# A minibinder against a helical patch on bacterial carbonic anhydrase

An aspartate stood out at this site on a bacterial carbonic anhydrase, the only acidic residue along a helical face otherwise made of nonpolar residues and histidines.

Target sequence: MFDDLMDGNARYAESFDLADMPGQAARGVGIVCCMDSRLDPPAIFDLKVGDAKVLRTPGGRLTPDAHIGLIVGSHVLGIDRIVMLAHTKCAMASGDDTSVIEKVRQTDGTDLSGMRIGSTPDQMAGLRHDVATLRRDPLVAADVCGMVYDVTTGQVERVC

Starting binder: SREFLQQYLDILIEADKSVEAKKKLARAIIRLYWELYDNAFEDEEDYEEYEREKIEAIEKKAQ

Co-folded model of the target and the binder:
């Protein structure tokens, strides 16, 4: 049943005034991020409708389709800077924080129970790898950056 | 399936760029796609026919 979505669209359309919006990314930004529903990439960067191109991929990874899309976007859709955006507490990258905390305590008595352990080394390695792949590709006509969004604070950190 | 590749190439074909720039980019994209997806094409003949079709479409659009 999709009636609630149609009701939402009726409200959206009442004040709609973006009919003349061009399809180019007005701020020159292409963003790749996870499908996670907690992510709203334009809002995260204080961007407006029309400012950026957004691609959603499993785990925010550089899939072959996203790679080709970024190449095309950087040549013909106004992308001149690309953000690969990872996020904390990603289901695709989650490890078991409890066992790490207990192992450290047993090893030397250090208590990490107050720390956030939301991003694993494998996720950061994937992000760095994907950014390097795009930077190395002469077909990509854009600057590339890797960032991490913390779903518990809303803060973004540049990683590479 | 090559559905996303086809969609992106359609965008390139319609773009306001020189014919030579489009052809060069299309060839590079099609080759890269096969490198990224081993199963994108059955063999070299399938790949070459697909590439030829896209190059012809770019040339036809320029007329």
């Amino acid at each position: 049943m999709f009636d609630d979505l149609m009701d939402g669209n009726a409200r959206y359309a009442e004040s709609f005034d973006l009919a003349d919006m061009p399809g180019q990314a007005a701020r020159g930004v292409g963003i790749v991020c996870c499908m996670d529903s907690r992510l709203d990439p334009p809002a995260i960067f204080d961007l407006k409708v029309g400012d950026a191109k957004v691609l959603r991929t499993p785990g925010g990874r550089l899939t072959p389709d996203a790679h080709i899309g970024l190449i095309v976007g950087s040549h013909v859709l106004g992308i001149d800077r690309i953000v690969m955006l990872a996020h904390t507490k990603c289901a695709m990258a989650s490890g078991d924080d409890t066992s790490v905390i207990e192992k450290v305590r047993q090893t030397d008595g250090t208590d990490l129970s107050g720390m956030r352990i939301g991003s694993t080394p494998d996720q950061m390695a994937g992000l760095r790898h994907d950014v390097a792949t795009l930077r190395r590709d002469p077909l990509v006509a854009a600057d590339v950056c890797g960032m991490v969004y913390d779903v518990t604070t809303g803060q973004v950190e540049r990683v590479c | 399936s090559r559905e996303f590749l086809q969609q992106y190439l359609d965008i390139l074909i319609e773009a306001d760029k020189s014919v030579e720039a489009k052809k060069k980019l299309a060839r590079a994209i099609i080759r890269l796609y096969w490198e990224l997806y081993d199963n994108a094409f059955e063999d070299e003949e399938d790949y070459e026919e697909y590439e030829r079709e896209k190059i012809e479409a770019i040339e036809k659009k320029a007329q």

That aspartate, target D65, lay near one end of a patch running from P64 to V76, with L139 on a neighboring loop. The 63-residue binder covered the patch with helices 1 and 2 and the loop after each. Each mutant carried one or more swaps and was compared with the baseline, the best design up to that point. All structures, and all gains, losses and ties, were computed estimates rather than measurements.

## The edges of the interface

Scored the E14D, A21L, L36E mutant; predicted verdict: beneficial. On binder helix 2, L36 had rested against target P64 and H67, while E36 kept only P64. L21 grazed target H75, which A21 had not reached, and position 14 on helix 1 made no lasting contact in either form.

Elsewhere, binder K17 gained a hydrogen bond to the backbone of target H75, binder Y37 gained one to target D65, and binder I11 lost its packing against target L77. The new bonds may have explained the gain, but no single swap could be credited. This mutant became the baseline.

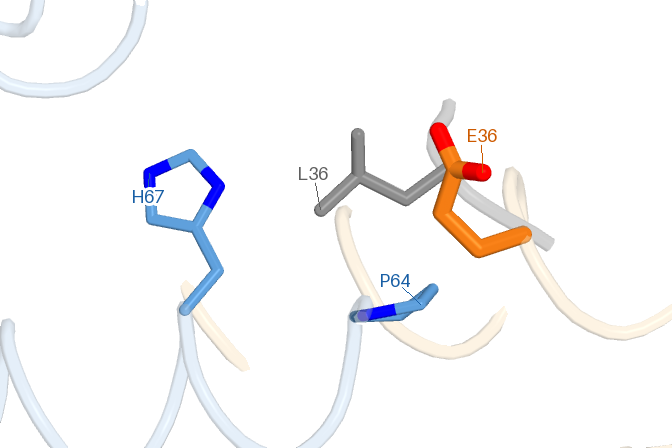
Binder swap L36E beside target P64 and H67, with the old side chain in gray, the new one in orange and target residues in blue. Here and below, any dashes link polar atoms that lie close in one sampled model; some don't hold up in repeat predictions, and the text doesn't count them.

Q7E in the binder: likely on par with the baseline in predicted binding. Neither glutamine nor glutamate at this helix 1 position held a contact with the target, so the added charge presumably had little to act on. The swap was not kept.

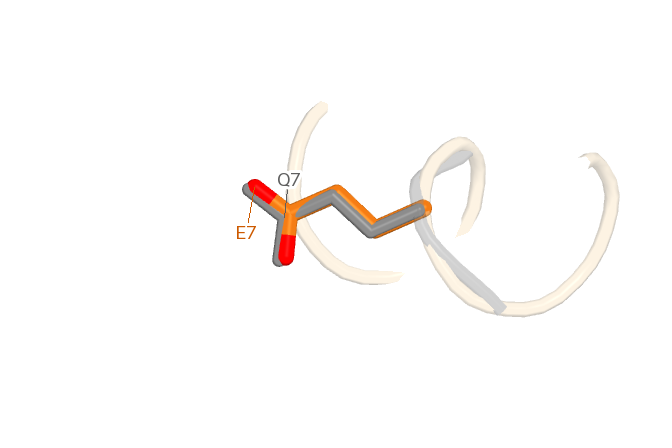
Binder swap Q7E, with no target residue near enough to draw.

## Along the target helix and its neighboring loop

Scoring of Y8R against the target placed its predicted binding below the baseline. Y8, on binder helix 1, had lain across target I68, G69 and V72. R8 kept I68 and G69 but lost V72, while binder I11 regained target L77. A positive charge was probably a poor match for this nonpolar stretch, and Y8 stayed.

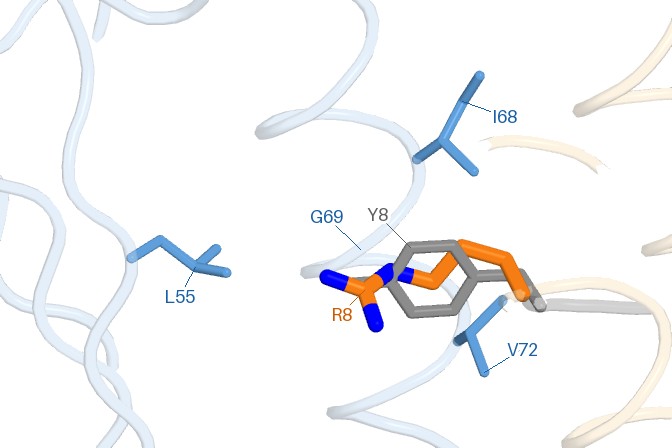
Binder swap Y8R with target L55, I68, G69 and V72.

Scored the L21D, A28Q, E36N mutant; predicted verdict: strongly detrimental. All three swaps were on binder helix 2, where L21 had brushed target H75, A28 had brushed target L139 and E36 had leaned on target P64. The mutant could not be placed reliably, so its contacts were unknown. Crowding of L139 by the longer, polar glutamine was one possible cause.

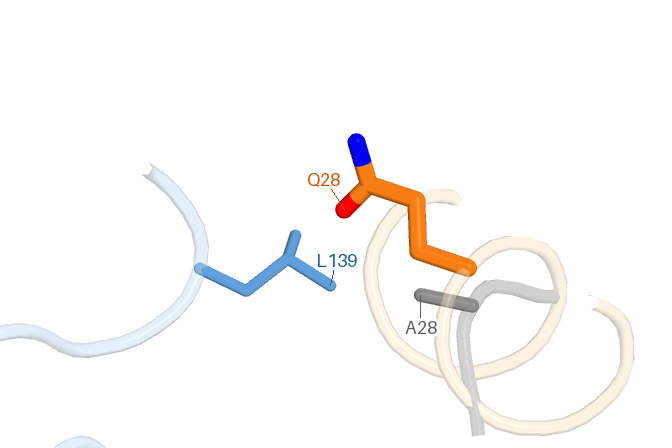
Binder swap A28Q beside target L139.

K17H, L25K, I29M in the binder: predicted to bind far more poorly than the baseline. Binder loop residue K17 had bonded to the backbone of target H75 and lain against V76. On binder helix 2, L25 had covered target H75, and I29 had met target I68, I71 and V72. No dependable binding arrangement emerged. Putting a charged lysine in a packed leucine's place seemed a plausible cause, though the other swaps could have contributed.

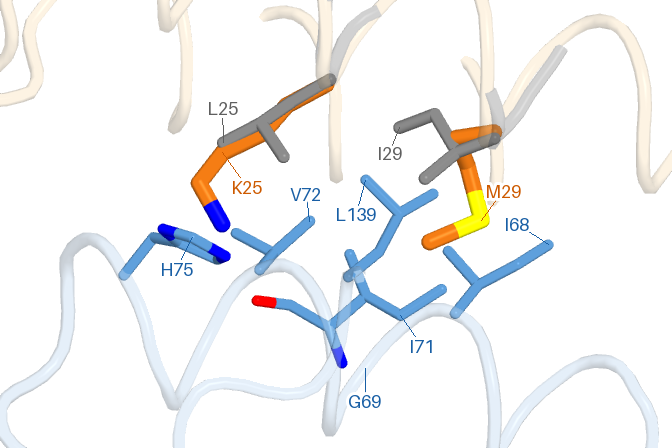
Binder swaps L25K and I29M, overlaid on the earlier design's pose, with target I68, G69, I71, V72, H75 and L139.

Scoring of A15L against the target placed it far below the baseline in predicted binding. A15, in the loop after binder helix 1, had set its methyl group against target V76. With leucine there, the binder's position became uncertain. Both side chains were nonpolar and this swap stood alone, which suggested that the loop lacked room for the larger one.

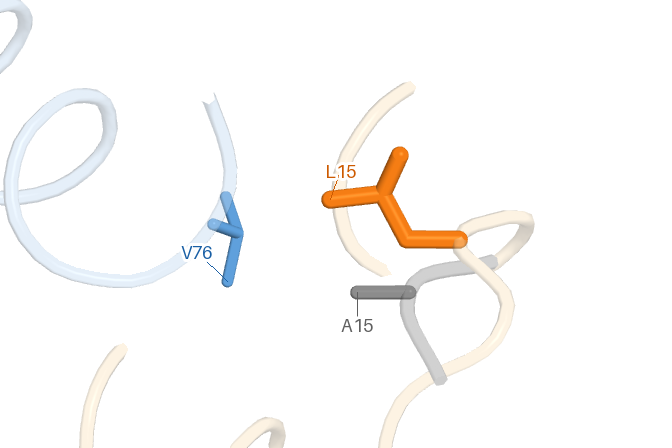
Binder swap A15L beside target V76.

Scored the Y8V, L21N, L25N mutant; predicted verdict: severely detrimental. Binder Y8 had spanned target I68, G69 and V72, while binder L25 and, more faintly, L21 had met target H75. No trustworthy complex was obtained. Replacing both helix 2 leucines with polar asparagine may have stripped the nonpolar cover from H75, and the valine's share could not be separated.

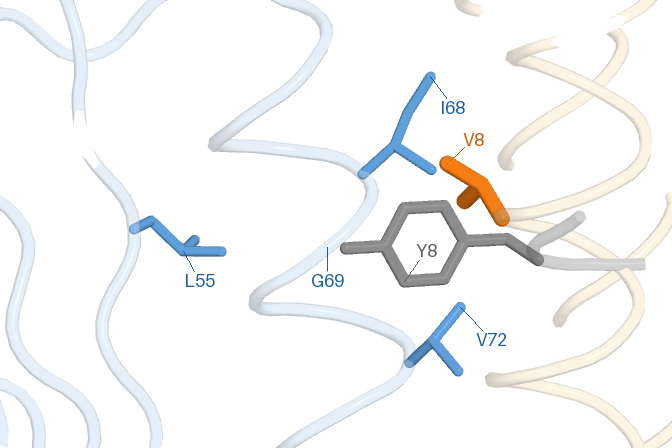
Binder swap Y8V, laid onto the earlier design's pose, with target L55, I68, G69 and V72.

## The end of helix 2 and the binder loops

L32K, E36R in the binder: expected to be a poorer binder than the baseline. On helix 2, L32 had nestled against target P64, H67 and I68. K32 kept H67, gave up P64 and I68, reached I71 and formed a salt bridge with target D137. R36 lay against target P64 as E36 had. The salt bridge apparently did not repay the lost leucine packing, the charge reversal at binder position 36, or both.

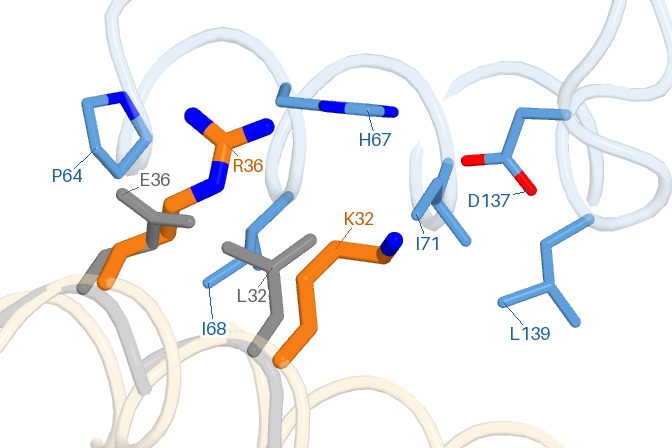
Binder swaps L32K and E36R with target P64, H67, I68, I71, D137 and L139.

Scoring of K17Y, Y37L against the target put the mutant's predicted binding far below the baseline. These binder loop residues had held opposite ends of the patch: K17 at target V76 and the H75 backbone, and Y37 against target P64 with a hydrogen bond to D65. The mutant found no convincing placement. Leucine had no hydroxyl to offer D65, and tyrosine lacked lysine's flexible, charged tip, so both ends may have loosened together.

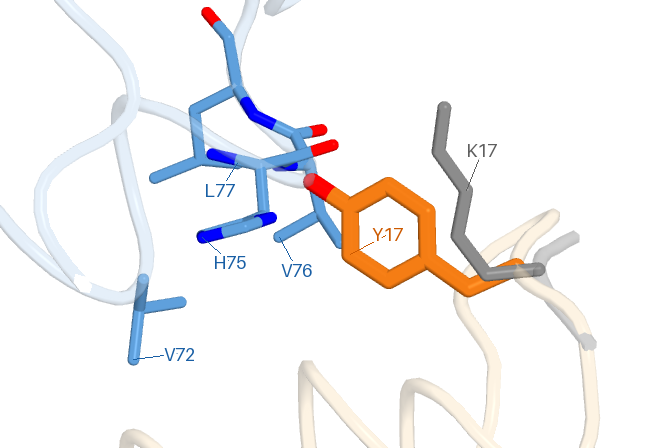
Binder swap K17Y, superposed on the earlier design's pose, with target V72, H75, V76 and L77.

Scored the Q7E, W34Y mutant; predicted verdict: inconsequential. Neither binder position 7 on helix 1 nor position 34 on helix 2 engaged the target steadily, before or after. The result agreed with Q7E alone and suggested that a smaller aromatic ring was tolerated at 34. Neither swap was carried forward.

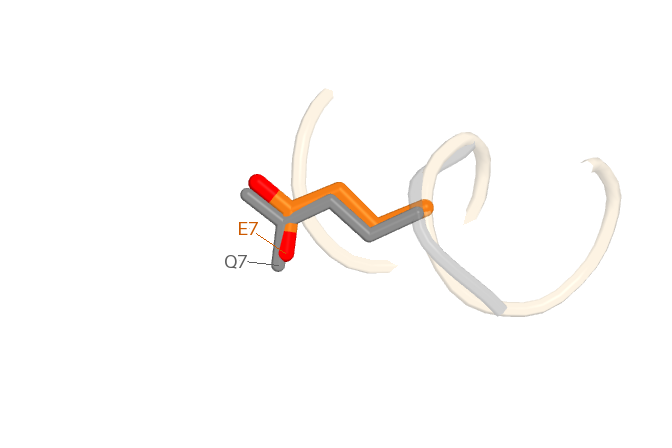
Binder swap Q7E, with no target residue within drawing distance.

## The faces of helices 1 and 2

Y8K, E36L in the binder: likely a much poorer binder than the baseline, by prediction. K8 met target I68 and G69 but lost the tyrosine's contact with V72, just as arginine had. L36 restored the starting design's contact with target H67 alongside P64. A positive charge at binder position 8 again looked costly, and undoing L36E may have added to the loss, although the modest contact changes did not explain its size.

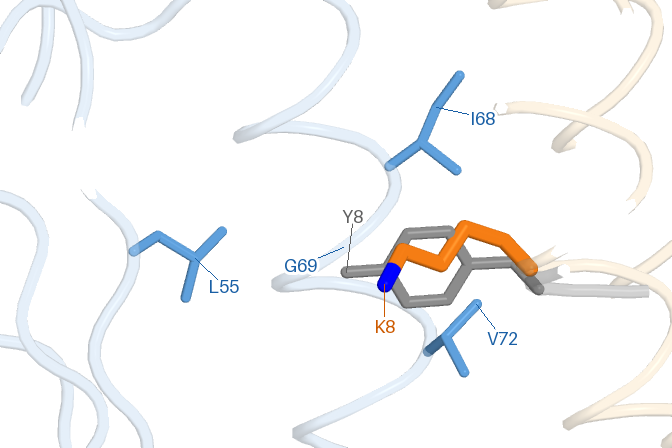
Binder swap Y8K with target L55, I68, G69 and V72.

Scoring of I11L, L25G, Y33W against the target gave a prediction far below the baseline. On binder helix 1, I11 had skimmed target V72, V76 and L77. On helix 2, L25 had rested on target H75 and Y33 on target I68. The modelled complex was too uncertain to read. Glycine removed the side chain at 25 and may have weakened the helix, while tryptophan may have crowded I68, but neither effect was isolated.

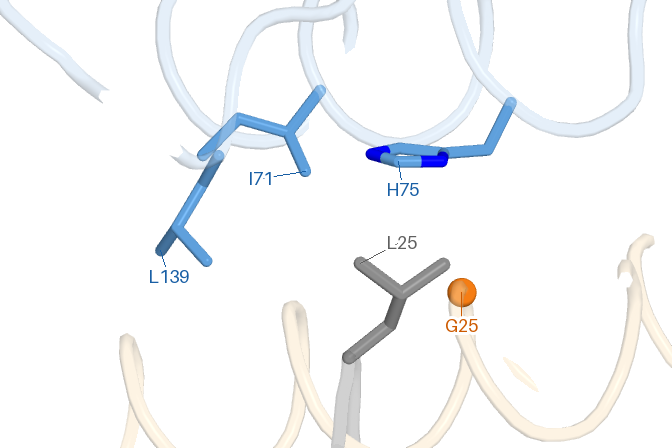
Binder swap L25G with target I71, H75 and L139.

Scored the Y33M, E36Y mutant; predicted verdict: detrimental. On binder helix 2, M33 still met target I68 and Y36 still met target P64, so the contacts did not explain the drop. The baseline remained the E14D, A21L, L36E design.

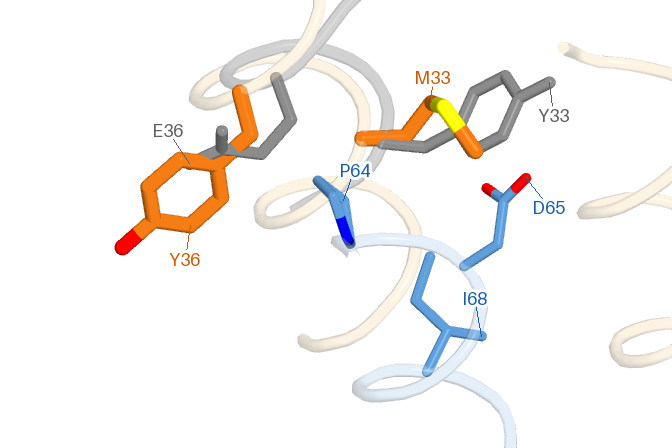
Binder swaps Y33M and E36Y with target P64, D65 and I68.

A28G in the binder: predicted to be a better binder than the baseline. This helix 2 position touched target L139 only lightly, as alanine or as glycine. Binder K17 lost its packing on target V76, and no new contact accounted for the gain. Glycine usually costs a helix some stability, but removing the methyl may have eased the fit beside L139, an inference consistent with the poor showing of the mutant containing A28Q. A28G joined the baseline.

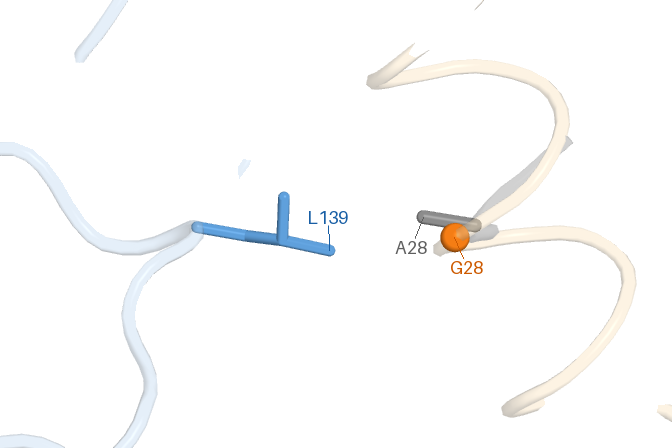
Binder swap A28G beside target L139.

Scoring of Y8A, D46E against the target placed its predicted binding above the new baseline. Where binder Y8 had covered target I68, G69 and V72, A8 only grazed I68 and V72. Position 46, on binder helix 3, had no lasting target contact either way. Binder F4 gained packing on target G69 and binder S1 gained a backbone hydrogen bond to target D65, while binder Y33 lost target I68.

A small side chain at 8 may have let the start of helix 1 settle closer, though D46E could not be ruled out as a contributor. The result also suggested that arginine and lysine had suffered from their charge or length more than from the missing ring. Both swaps entered the baseline.

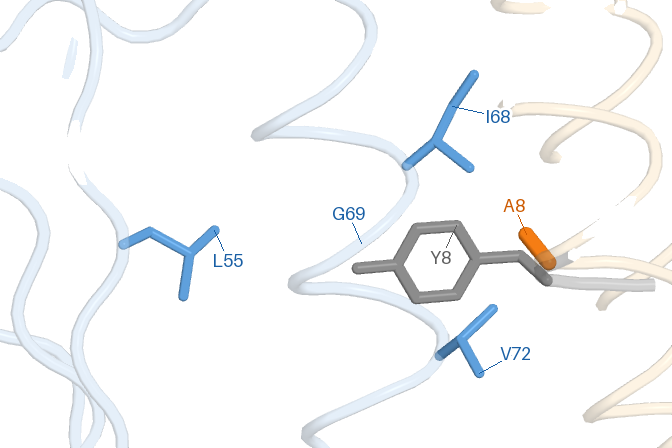
Binder swap Y8A with target L55, I68, G69 and V72.

## The leucines of helix 2

Scored the L25G, L32S mutant; predicted verdict: strongly detrimental. In the updated baseline, binder L25 lay against target H75 and L139, and binder L32 against target P64, H67 and I68. Without them, no credible docking emerged. The swaps removed much of the nonpolar face of helix 2 and introduced poorer helix formers, and either change could have caused the loss.

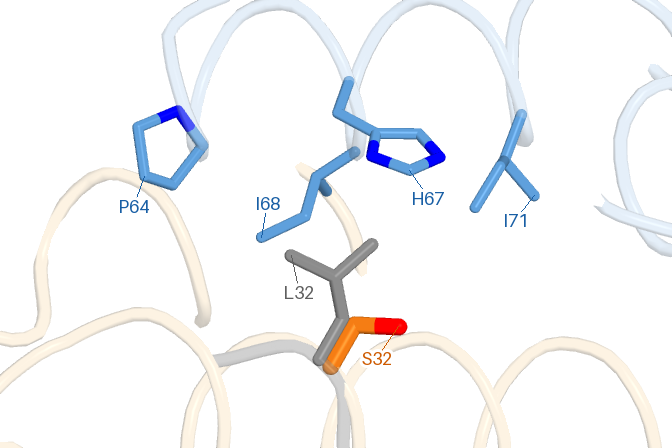
Binder swap L32S, overlaid on the earlier design's pose, with target P64, H67, I68 and I71.

L25H in the binder: expected to bind far more poorly than the baseline. Leucine had bridged target H75 and L139, and histidine alone was enough to leave the binder without a reliable placement. Its flat, polar ring probably fitted badly where an aliphatic side chain had been. That reading agreed with the large losses in the mutants carrying lysine, asparagine or glycine here. L25 stayed.

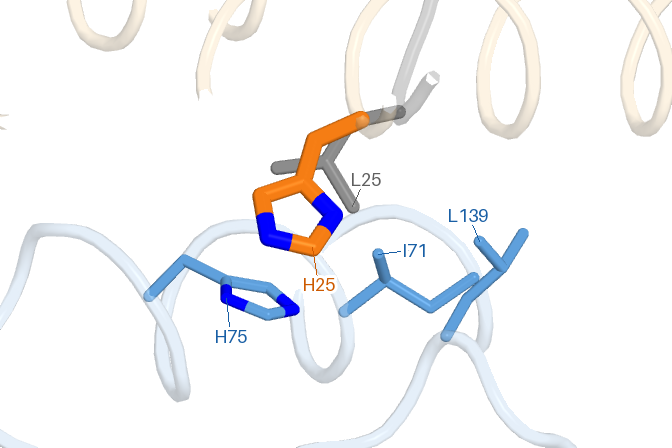
Binder swap L25H with target I71, H75 and L139.

## The whole interface

The best design carried Y8A, E14D, A21L, A28G, L36E and D46E. It was predicted to bind far better than the start, and its interface was modelled with confidence.

Final binder: SREFLQQALDILIDADKSVELKKKLARGIIRLYWEEYDNAFEDEEEYEEYEREKIEAIEKKAQ

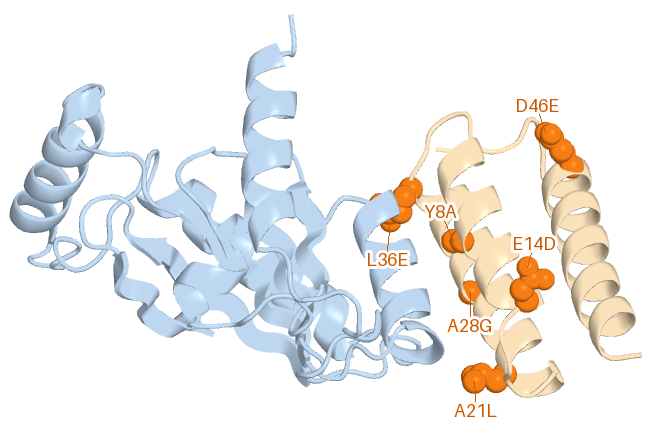
The final complex, with the target in pale blue, the binder in pale orange and side chains that differ from the start as orange spheres.

The predictions favored an aliphatic face on binder helix 2: L25 against target H75 and L139, I29 against I68 and I71, and L32 against P64, H67 and I68. The evidence was firmest for L25, since the other two were changed only in combination. Binder F4 on target D65, I68 and G69, binder I11 on V76 and binder K24 on L139 extended the packing, though none was tested individually.

Hydrogen bonds framed this core in the favored design, from binder K17 to the target H75 backbone and from binder S1 and Y37 to target D65. Glutamate was retained at binder position 36, beside target P64. Every mutant that replaced it fared worse, but each also carried other swaps.

Small side chains were favored at three binder positions: alanine at 15 against target V76, glycine at 28 beside L139 and, less certainly, alanine at 8 over I68 and V72. The swaps tried at binder positions 7 and 34 made little difference. The predictions argued against bulk at 15, positive charge at 8 and polar residues or glycine at 25, and more tentatively against replacing K17 and Y37 together or trading L32's packing for a salt bridge.